# Designing a minibinder around a target lysine

A helical lysine sat at the center of this site on the C_GCAxxG_C_C family protein from Bacteroidales. Lysine offers a binder two kinds of chemistry: a hydrocarbon stem to pack against and a positively charged tip to pair with.

Target sequence: MQNRVEKAIALFNSGYNCAQAVFTAYADMYGIDPETALKLSCTFGGGMAGTREMCGAVSAMTMIAGLETGTAKANDQDGKQYSFDKAQYLMNEFKKENKSVICQNLLLELEKEPEPADGKKRCSKFVKLSAELIEEHLIRKK

Starting minibinder, 87 residues: DDELDRLLERVANAKSEAELRKANRELFFYISSNGISSSDAEYIRRVLQEAASASGANSEKGRALKNAITLVDAEAEQFKERRRHHQ

Folding the sequences together gives this model.
Amino acid sequence: MQNRVEKAIALFNSGYNCAQAVFTAYADMYGIDPETALKLSCTFGGGMAGTREMCGAVSAMTMIAGLETGTAKANDQDGKQYSFDKAQYLMNEFKKENKSVICQNLLLELEKEPEPADGKKRCSKFVKLSAELIEEHLIRKK
Amino acid sequence: DDELDRLLERVANAKSEAELRKANRELFFYISSNGISSSDAEYIRRVLQEAASASGANSEKGRALKNAITLVDAEAEQFKERRRHHQ
Repeated sequence: MQNRVEKAIALFNSGYNCAQAVFTAYADMYGIDPETALKLSCTFGGGMAGTREMCGAVSAMTMIAGLETGTAKANDQDGKQYSFDKAQYLMNEFKKENKSVICQNLLLELEKEPEPADGKKRCSKFVKLSAELIEEHLIRKK
Repeated sequence: DDELDRLLERVANAKSEAELRKANRELFFYISSNGISSSDAEYIRRVLQEAASASGANSEKGRALKNAITLVDAEAEQFKERRRHHQ
């Protein structure tokens, strides 16, 4: 069951930004309380503090990849490379669907398409996809 | 719990989308911080489903109430997940 994907969407629909929604949906799995998760992820929204650089949903996805696969050992080149490979894989899967991971580019592409529900769900599909990628490629081994 | 009942009343009786979003965030924060039993989750779900039906399933309030139910169900499932690690 993908209740954490639905949790991420519900958090986004409740007014949290896309980074908060994705990160907080999974953060408890790693012992991170909801207040800390919301504060930590907050400034990744709006494509990193509103600058429309890296997509906040993608940033949150890669932070979860770090919690799942990252190394806490200094000078652990193999551990670092393993975690980079996982995060890069997730980012590449996101790009296959959306052509970019950059917030400004994603918004420009949304403006080009006639969308019946424009504005209401424009960014929610990025939240949904990022959570689905976490489910499929990071935590599915349960 | 008096705080849970107060939060539920705020969600069910919210008059605007802004009030409803705020109430949903407060409910989420409370149940994620304190945990939620299966019986409390069933109670909350029934209360919110009744309010959503009364508001019309496709209305803005009805959709927002379904959103709140999604958060409650997710938190209840995560509580069960933590228990499975003891098996």

All structures and binding effects described here were computed, and only experiments could confirm them.

The binder met the target with its second and fourth helices. Binder residues Phe28, Ala74, Glu75 and Gln78 surrounded the central lysine, target Lys7. Helix 2 also reached the target's Tyr16 and the patch around Pro34, while helix 4 ran along the target's N-terminal helix. Every mutation was made in the binder, and each variant was built from the running best and compared with it.

## 1. Position 85

The first variant put alanine in place of His85, a helix 4 residue with no lasting target contact. Predicted binding was essentially unchanged, and the starting design remained the running best. Alanine did not engage the target either, suggesting that this position lay outside the interface.

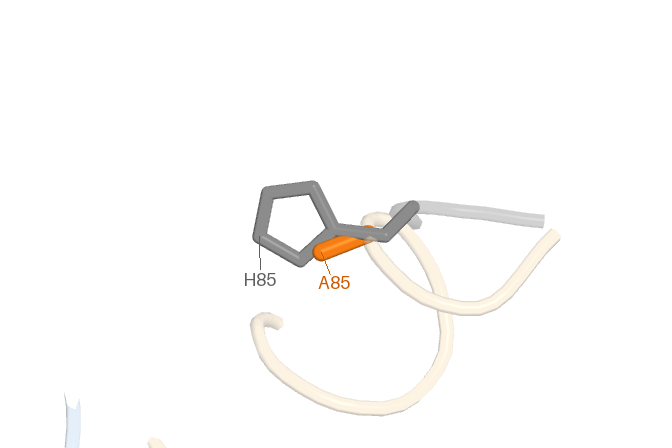
Alanine in place of His85, with the old side chain gray and the new one orange; target residues, blue in close-ups, were too distant to draw. Each close-up shows one of several predicted models, with close polar atoms joined by dashes; only those that persist from model to model count as bonds in the text.

## 2. Positions 29 and 71

Tyrosine in place of Phe29 came with histidine in place of Leu71. From helix 2, Phe29 had rested on target Pro34, Glu35 and Leu38; from helix 4, Leu71 had covered target Ala10 and Leu11.

The pair was computed to be strongly unfavorable and was dropped. No reliable bound arrangement emerged, so new contacts could not be read. Both mutations brought polar groups to largely nonpolar surfaces, where shedding water without gaining a hydrogen bond is costly, but either could have been responsible.

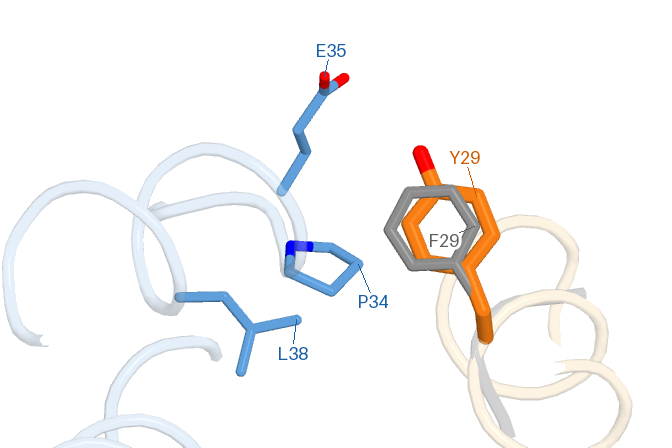
Tyrosine in place of Phe29, overlaid on the earlier design's pose, with target Pro34, Glu35 and Leu38.

## 3. Positions 37, 63 and 78

This variant carried aspartate in place of Ser37, glutamate in place of Arg63 and isoleucine in place of Gln78. Ser37, in a loop, and Arg63, on helix 4, had no persistent target partners. Gln78 had lain against target Arg4 and Lys7, hydrogen-bonding to the lysine.

The variant was predicted to bind more tightly and became the running best, with all three mutations carried forward. Ile78 packed against target Asn3, Arg4 and Lys7, while Asp37 and Glu63 stayed off the interface. Binder Glu75 gained packing against Lys7, although Arg25 lost packing with target Ser14, and Thr70 with target Glu6 and Ala10. Isoleucine may have suited the hydrocarbon stems of arginine and lysine, but the binder's added negative charge could also have helped near those basic residues.

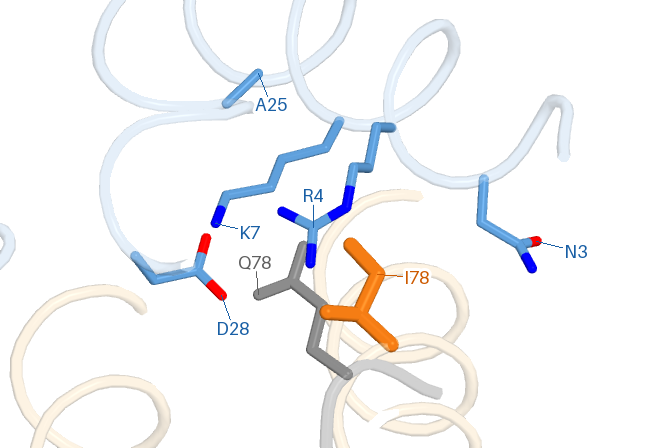
Isoleucine in place of Gln78, with target Asn3, Arg4, Lys7, Ala25 and Asp28.

## 4. Position 33

Next came arginine in place of Ser33, which had made no consistent target contact from helix 2. This mutation was computed to be strongly favorable and joined the running best.

Arg33 formed salt bridges with target Asp33 and Glu35 and leaned on target Pro34. Its length and positive charge probably let it use an acidic patch beyond serine's reach. Elsewhere, binder Asn67 gained contact with target Asn13, and Thr70 returned to target Ala10. The gain came despite binder Arg21 and Arg25 loosening their hold around target Ser14 and Tyr16.

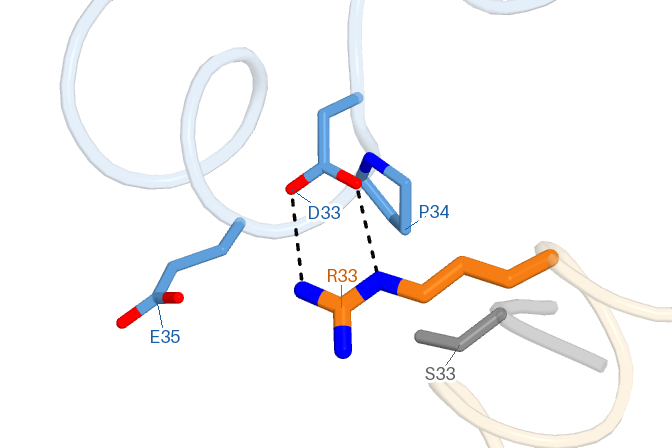
Arginine in place of binder Ser33, with target Asp33, Pro34 and Glu35.

## 5. Position 74

Aspartate in place of Ala74 changed a small helix 4 residue that sat against target Lys7. The variant was predicted to bind far more weakly and was set aside. It could not be placed confidently on the target. An acid beside a lysine can look attractive, but this spot probably had too little room or water for a carboxylate.

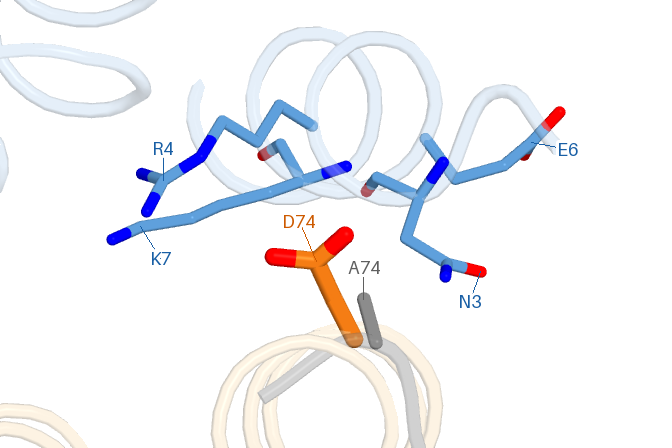
Aspartate in place of Ala74, overlaid on the earlier design's pose, with target Asn3, Arg4, Glu6 and Lys7.

## 6. Positions 71 and 75

Tyrosine in place of Leu71 was paired with leucine in place of Glu75, both on helix 4. Leu71 had by now been touching target Lys7, Ala10 and Leu11, and Glu75 had both packed against Lys7 and formed a salt bridge with it.

Together they were computed to be highly unfavorable, and neither was kept. The modelled complex was too uncertain to show contacts. Tyrosine may have crowded a space fitted to leucine, while Leu75 could not pair with the lysine's charge; their shares of the loss remained unknown.

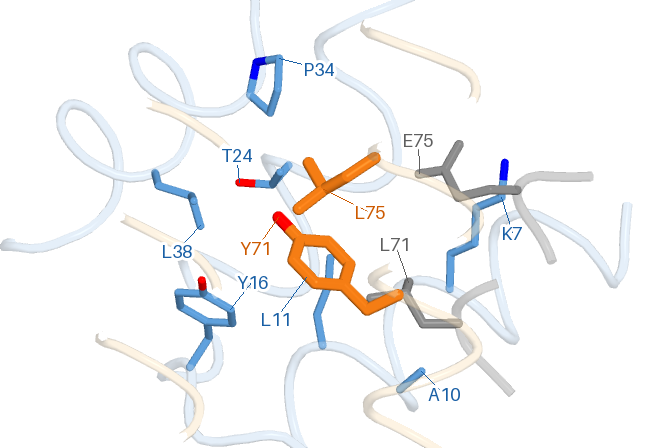
Tyrosine in place of Leu71 and leucine in place of Glu75, with target residues including Lys7, Ala10 and Leu11.

## 7. Position 75

Here the sole mutation was lysine in place of Glu75, the salt-bridge partner of target Lys7. Much weaker binding was predicted, so glutamate stayed. No trustworthy binding geometry was found. Reversing the charge likely turned attraction into repulsion, which is a harsher test than simply removing the acid.

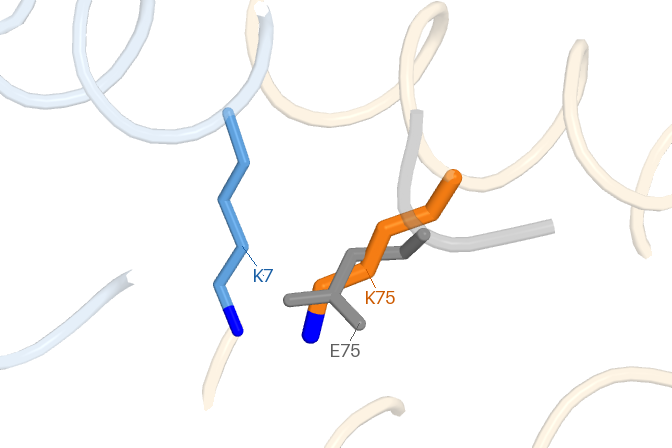
Lysine in place of Glu75, overlaid on the earlier design's pose, with target Lys7.

## 8. Positions 67 and 78

Helix 4 received serine in place of Asn67 and leucine in place of Ile78. Asn67 had hydrogen-bonded to the target's Ala10 backbone and to Ser14, while packing against Ala10 and Asn13. Ile78 had covered target Asn3, Arg4 and Lys7.

The combination was computed to be very unfavorable, leaving the running best unchanged. Ser67 only grazed the former partners of asparagine, and Leu78 kept Asn3 and Arg4 but lost Lys7. Serine was probably too short for the hydrogen bonds, and leucine branches at a different carbon from isoleucine. Either seemingly conservative change could have mattered.

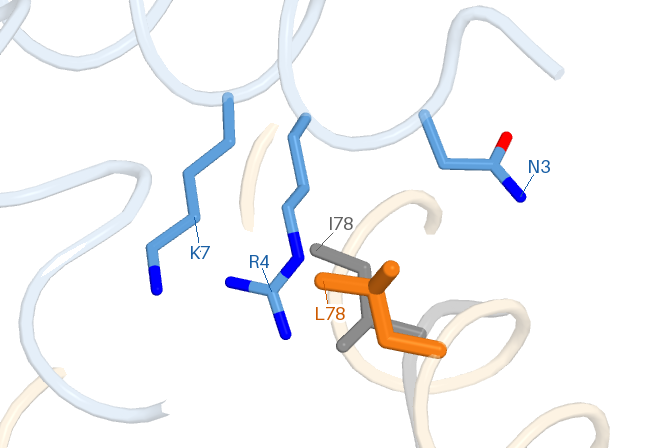
Leucine in place of Ile78, with target Asn3, Arg4 and Lys7.

## 9. Positions 32, 78 and 81

This variant combined threonine in place of Ser32, aspartate in place of Ile78 and tyrosine in place of Glu81. Ser32, on helix 2, had touched target Pro34. On helix 4, Ile78 had lain across target Asn3, Arg4 and Lys7, and Glu81 had contacted target Met1 and hydrogen-bonded to Asn3.

It was predicted to bind much more weakly and was discarded. Thr32 still touched Pro34, but Tyr81 merely brushed Arg4. Asp78 hydrogen-bonded to Asn3 and formed salt bridges with Arg4 and Lys7, yet sat near the like charge of target Asp28. Binder Arg33 lost target Asp33 and Pro34, and Phe28 lost target Thr24, although helix 2 gained contacts at target Ser14. Repulsion and lost contacts may together have outweighed the new salt bridges.

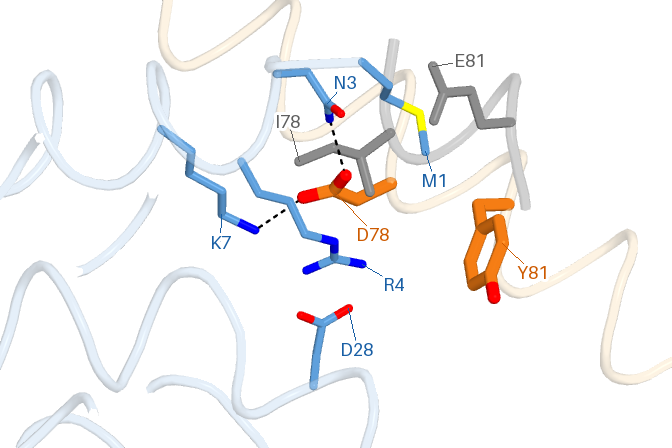
Aspartate in place of Ile78 and tyrosine in place of Glu81, with target Met1, Asn3, Arg4, Lys7 and Asp28.

## 10. Positions 25 and 29

Helix 2 received histidine in place of Arg25 and isoleucine in place of Phe29. Arg25 had been only skimming target Tyr16, while Phe29 had rested on target Pro34, Glu35 and Leu38.

The pair was computed to be favorable, and both mutations entered the running best. His25 hydrogen-bonded to Tyr16, and Ile29 kept Pro34 and Glu35 while giving up Leu38. A close approach of like charges between binder Arg82 and target Arg4 also disappeared. The new hydrogen bond and a more compact nonpolar side chain were both plausible contributors, but neither mutation was tested alone.

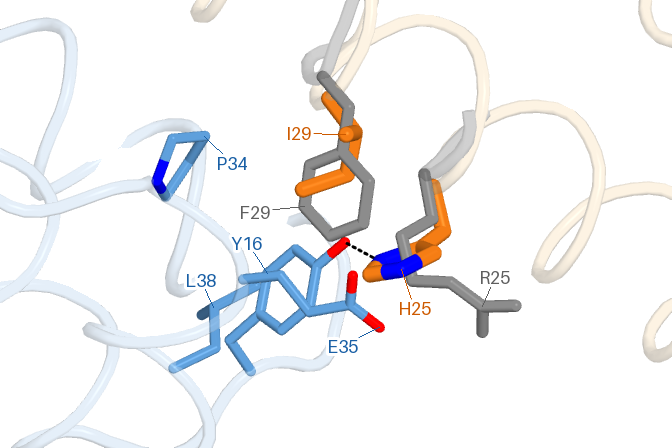
Isoleucine in place of Phe29 and histidine in place of Arg25, with target Tyr16, Pro34, Glu35 and Leu38.

## 11. Positions 28 and 75

Leucine in place of Phe28 accompanied tyrosine in place of Glu75. From helix 2, Phe28 had spanned target Lys7, Leu11, Thr24 and Pro34, while Glu75 had paired with Lys7.

Binding was predicted to be far weaker, and the variant went no further. Leu28 reached only target Leu11 and Tyr16, and Tyr75 lay against Lys7 without a salt bridge. Binder Asn67 also lost its hydrogen bonds to target Ala10 and Ser14. Reduced packing, the missing charge pair or both may have unsettled the wider interface.

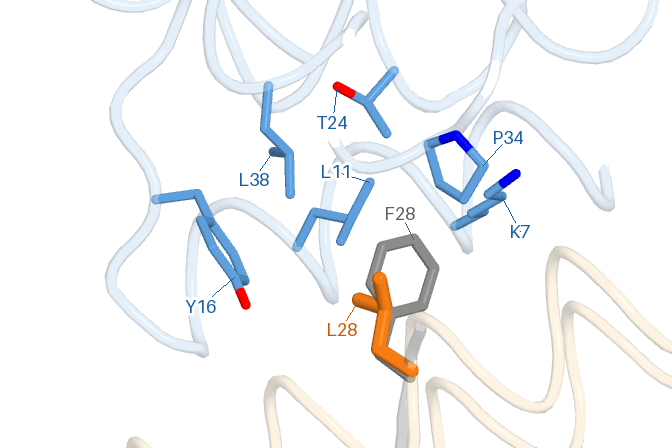
Leucine in place of Phe28, with target Lys7, Leu11, Tyr16, Thr24, Pro34 and Leu38.

## 12. Position 32

Alanine in place of Ser32 removed a hydroxyl from a residue touching target Pro34. The mutation was computed to be about neutral, and serine was retained. Alanine made the same contact, suggesting that the hydroxyl added little.

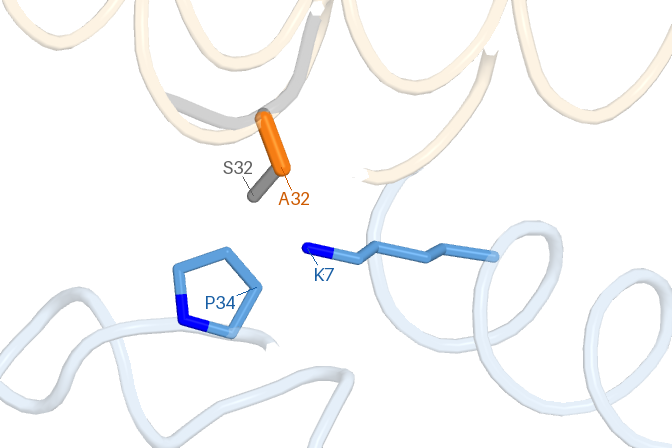
Alanine in place of Ser32, with target Lys7 and Pro34.

## 13. Position 17

Proline in place of Glu17 altered a helix 2 residue with no regular target partner. Predicted binding hardly moved, and the running best stood. Pro17 likewise stayed clear of the target. Proline often disrupts helices, but was probably tolerated because it sat at the start of this one.

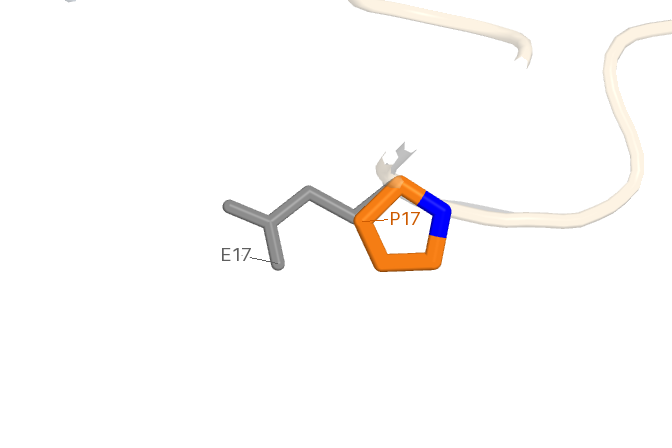
Proline in place of Glu17, with no target residue near enough to draw.

## 14. Positions 15 and 70

Glutamate in place of Lys15 came with isoleucine in place of Thr70. Lys15 lay in a loop off the interface, whereas Thr70, on helix 4, had touched target Ala10. The variant was predicted to bind about as well as the running best and was not adopted. Glu15 found no partner and Ile70 scarcely reached Ala10, so that contact appeared to be a minor one.

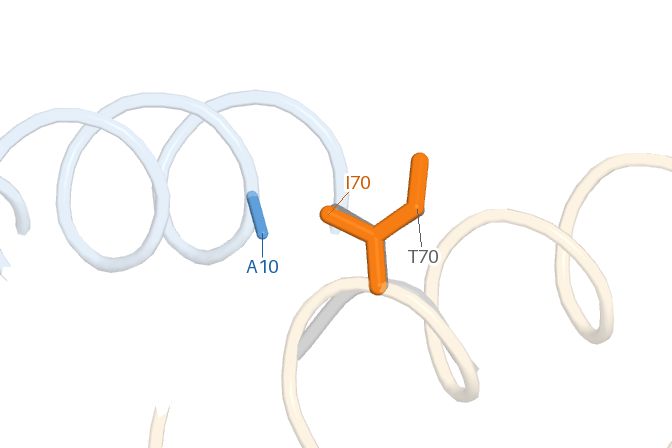
Isoleucine in place of Thr70, with target Ala10.

## 15. Position 28

Serine in place of Phe28 exchanged the ring lying against target Lys7, Leu11, Thr24 and Pro34 for a small polar group. This was computed to be severely unfavorable, and phenylalanine stayed. Ser28 made only glancing contact with target Tyr16. As the sole mutation, it gave the clearest evidence that the ring probably served as a hydrophobic anchor.

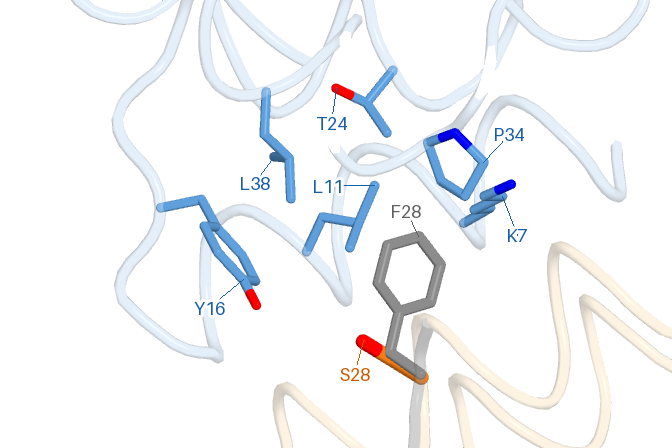
Serine in place of Phe28, with target Lys7, Leu11, Tyr16, Thr24, Pro34 and Leu38.

## 16. Position 16

Threonine in place of binder Ser16 added a methyl group to a loop residue lacking stable target contacts. No appreciable change in binding was predicted, and the mutation was not carried forward. Threonine also remained unengaged, consistent with a position outside the site.

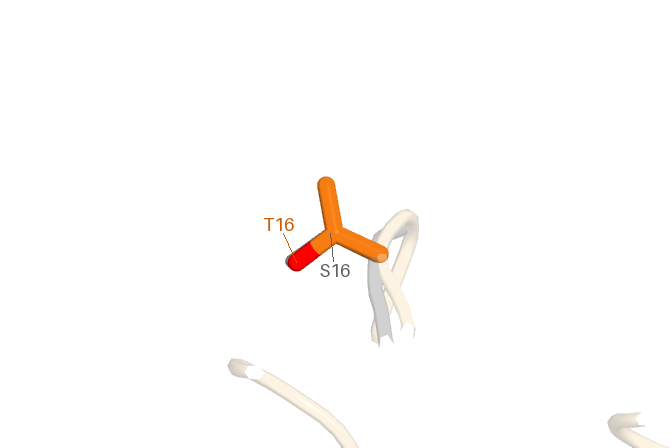
Threonine in place of binder Ser16, with no target residue near enough to draw.

## 17. Positions 28 and 33

Tyrosine in place of Phe28 was combined with histidine in place of Arg33. Phe28 had contacted target Lys7, Leu11, Thr24 and Pro34, and Arg33 had bridged target Asp33 and Glu35 while resting on Pro34.

The variant was predicted to bind more weakly, so the running best was kept. Tyr28 preserved the ring's contacts and added a hydrogen bond to Lys7. His33 held Pro34 but lost the salt bridges, and binder Arg82 again approached target Arg4. Histidine, shorter and mostly uncharged, plausibly explained the decline, although a cost from tyrosine's hydroxyl could not be excluded.

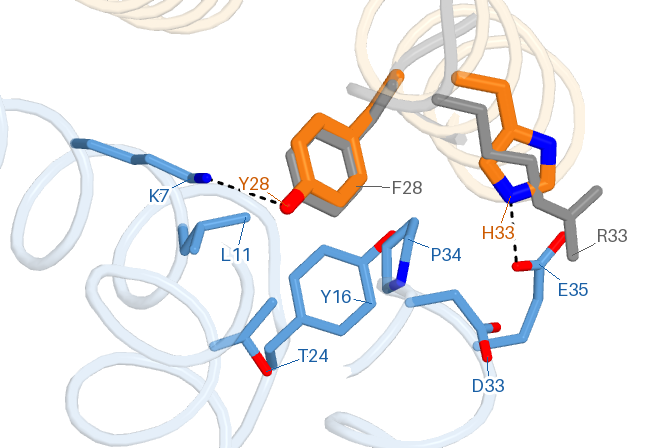
Tyrosine in place of Phe28 and histidine in place of Arg33, with target residues including Lys7, Leu11, Asp33, Pro34 and Glu35.

## The final design

The best design overall was variant 10: DDELDRLLERVANAKSEAELRKANHELFIYISRNGIDSSDAEYIRRVLQEAASASGANSEKGEALKNAITLVDAEAEIFKERRRHHQ

It carried His25, Ile29, Arg33, Asp37, Glu63 and Ile78. Its interface was modelled with confidence, and it was predicted to bind far more tightly than the starting design.

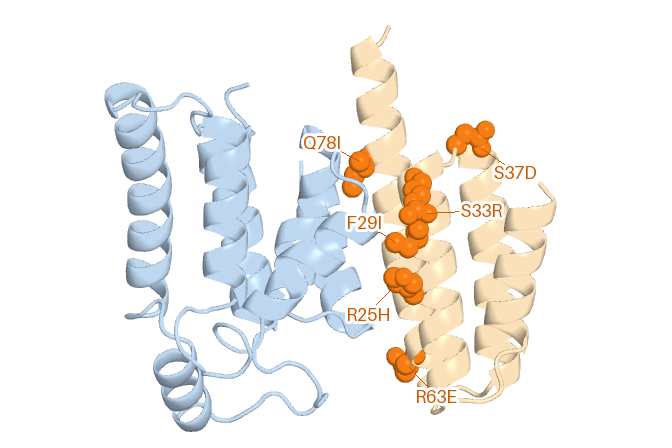
The final complex, with the target pale blue, the binder pale orange and side chains that differ from the start as orange spheres.

## What this target wanted from a binder

The predictions favored enclosing target Lys7 with an aromatic ring at binder position 28, a small alanine at 74 and an acidic partner at 75. They also favored a long, positive arginine at binder position 33, facing target Asp33 and Glu35. Single mutations supported each of these preferences.

Evidence from combined mutations was less direct. It favored aliphatic packing from binder Ile29, Leu71 and Ile78, with hydrogen bonds from His25 to target Tyr16 and from Asn67 to target Ala10 and Ser14. Binder positions 15, 16, 17, 32, 70 and 85 tolerated the substitutions tried.

The predictions disfavored shrinking binder Phe28, putting an acid at 74 or reversing the charge at 75. More tentatively, they argued against polar rings at 71, a shorter side chain at 67 and an acid at 78, near target Asp28. Charge was favored where it could reach an opposite charge while leaving the nonpolar packing intact.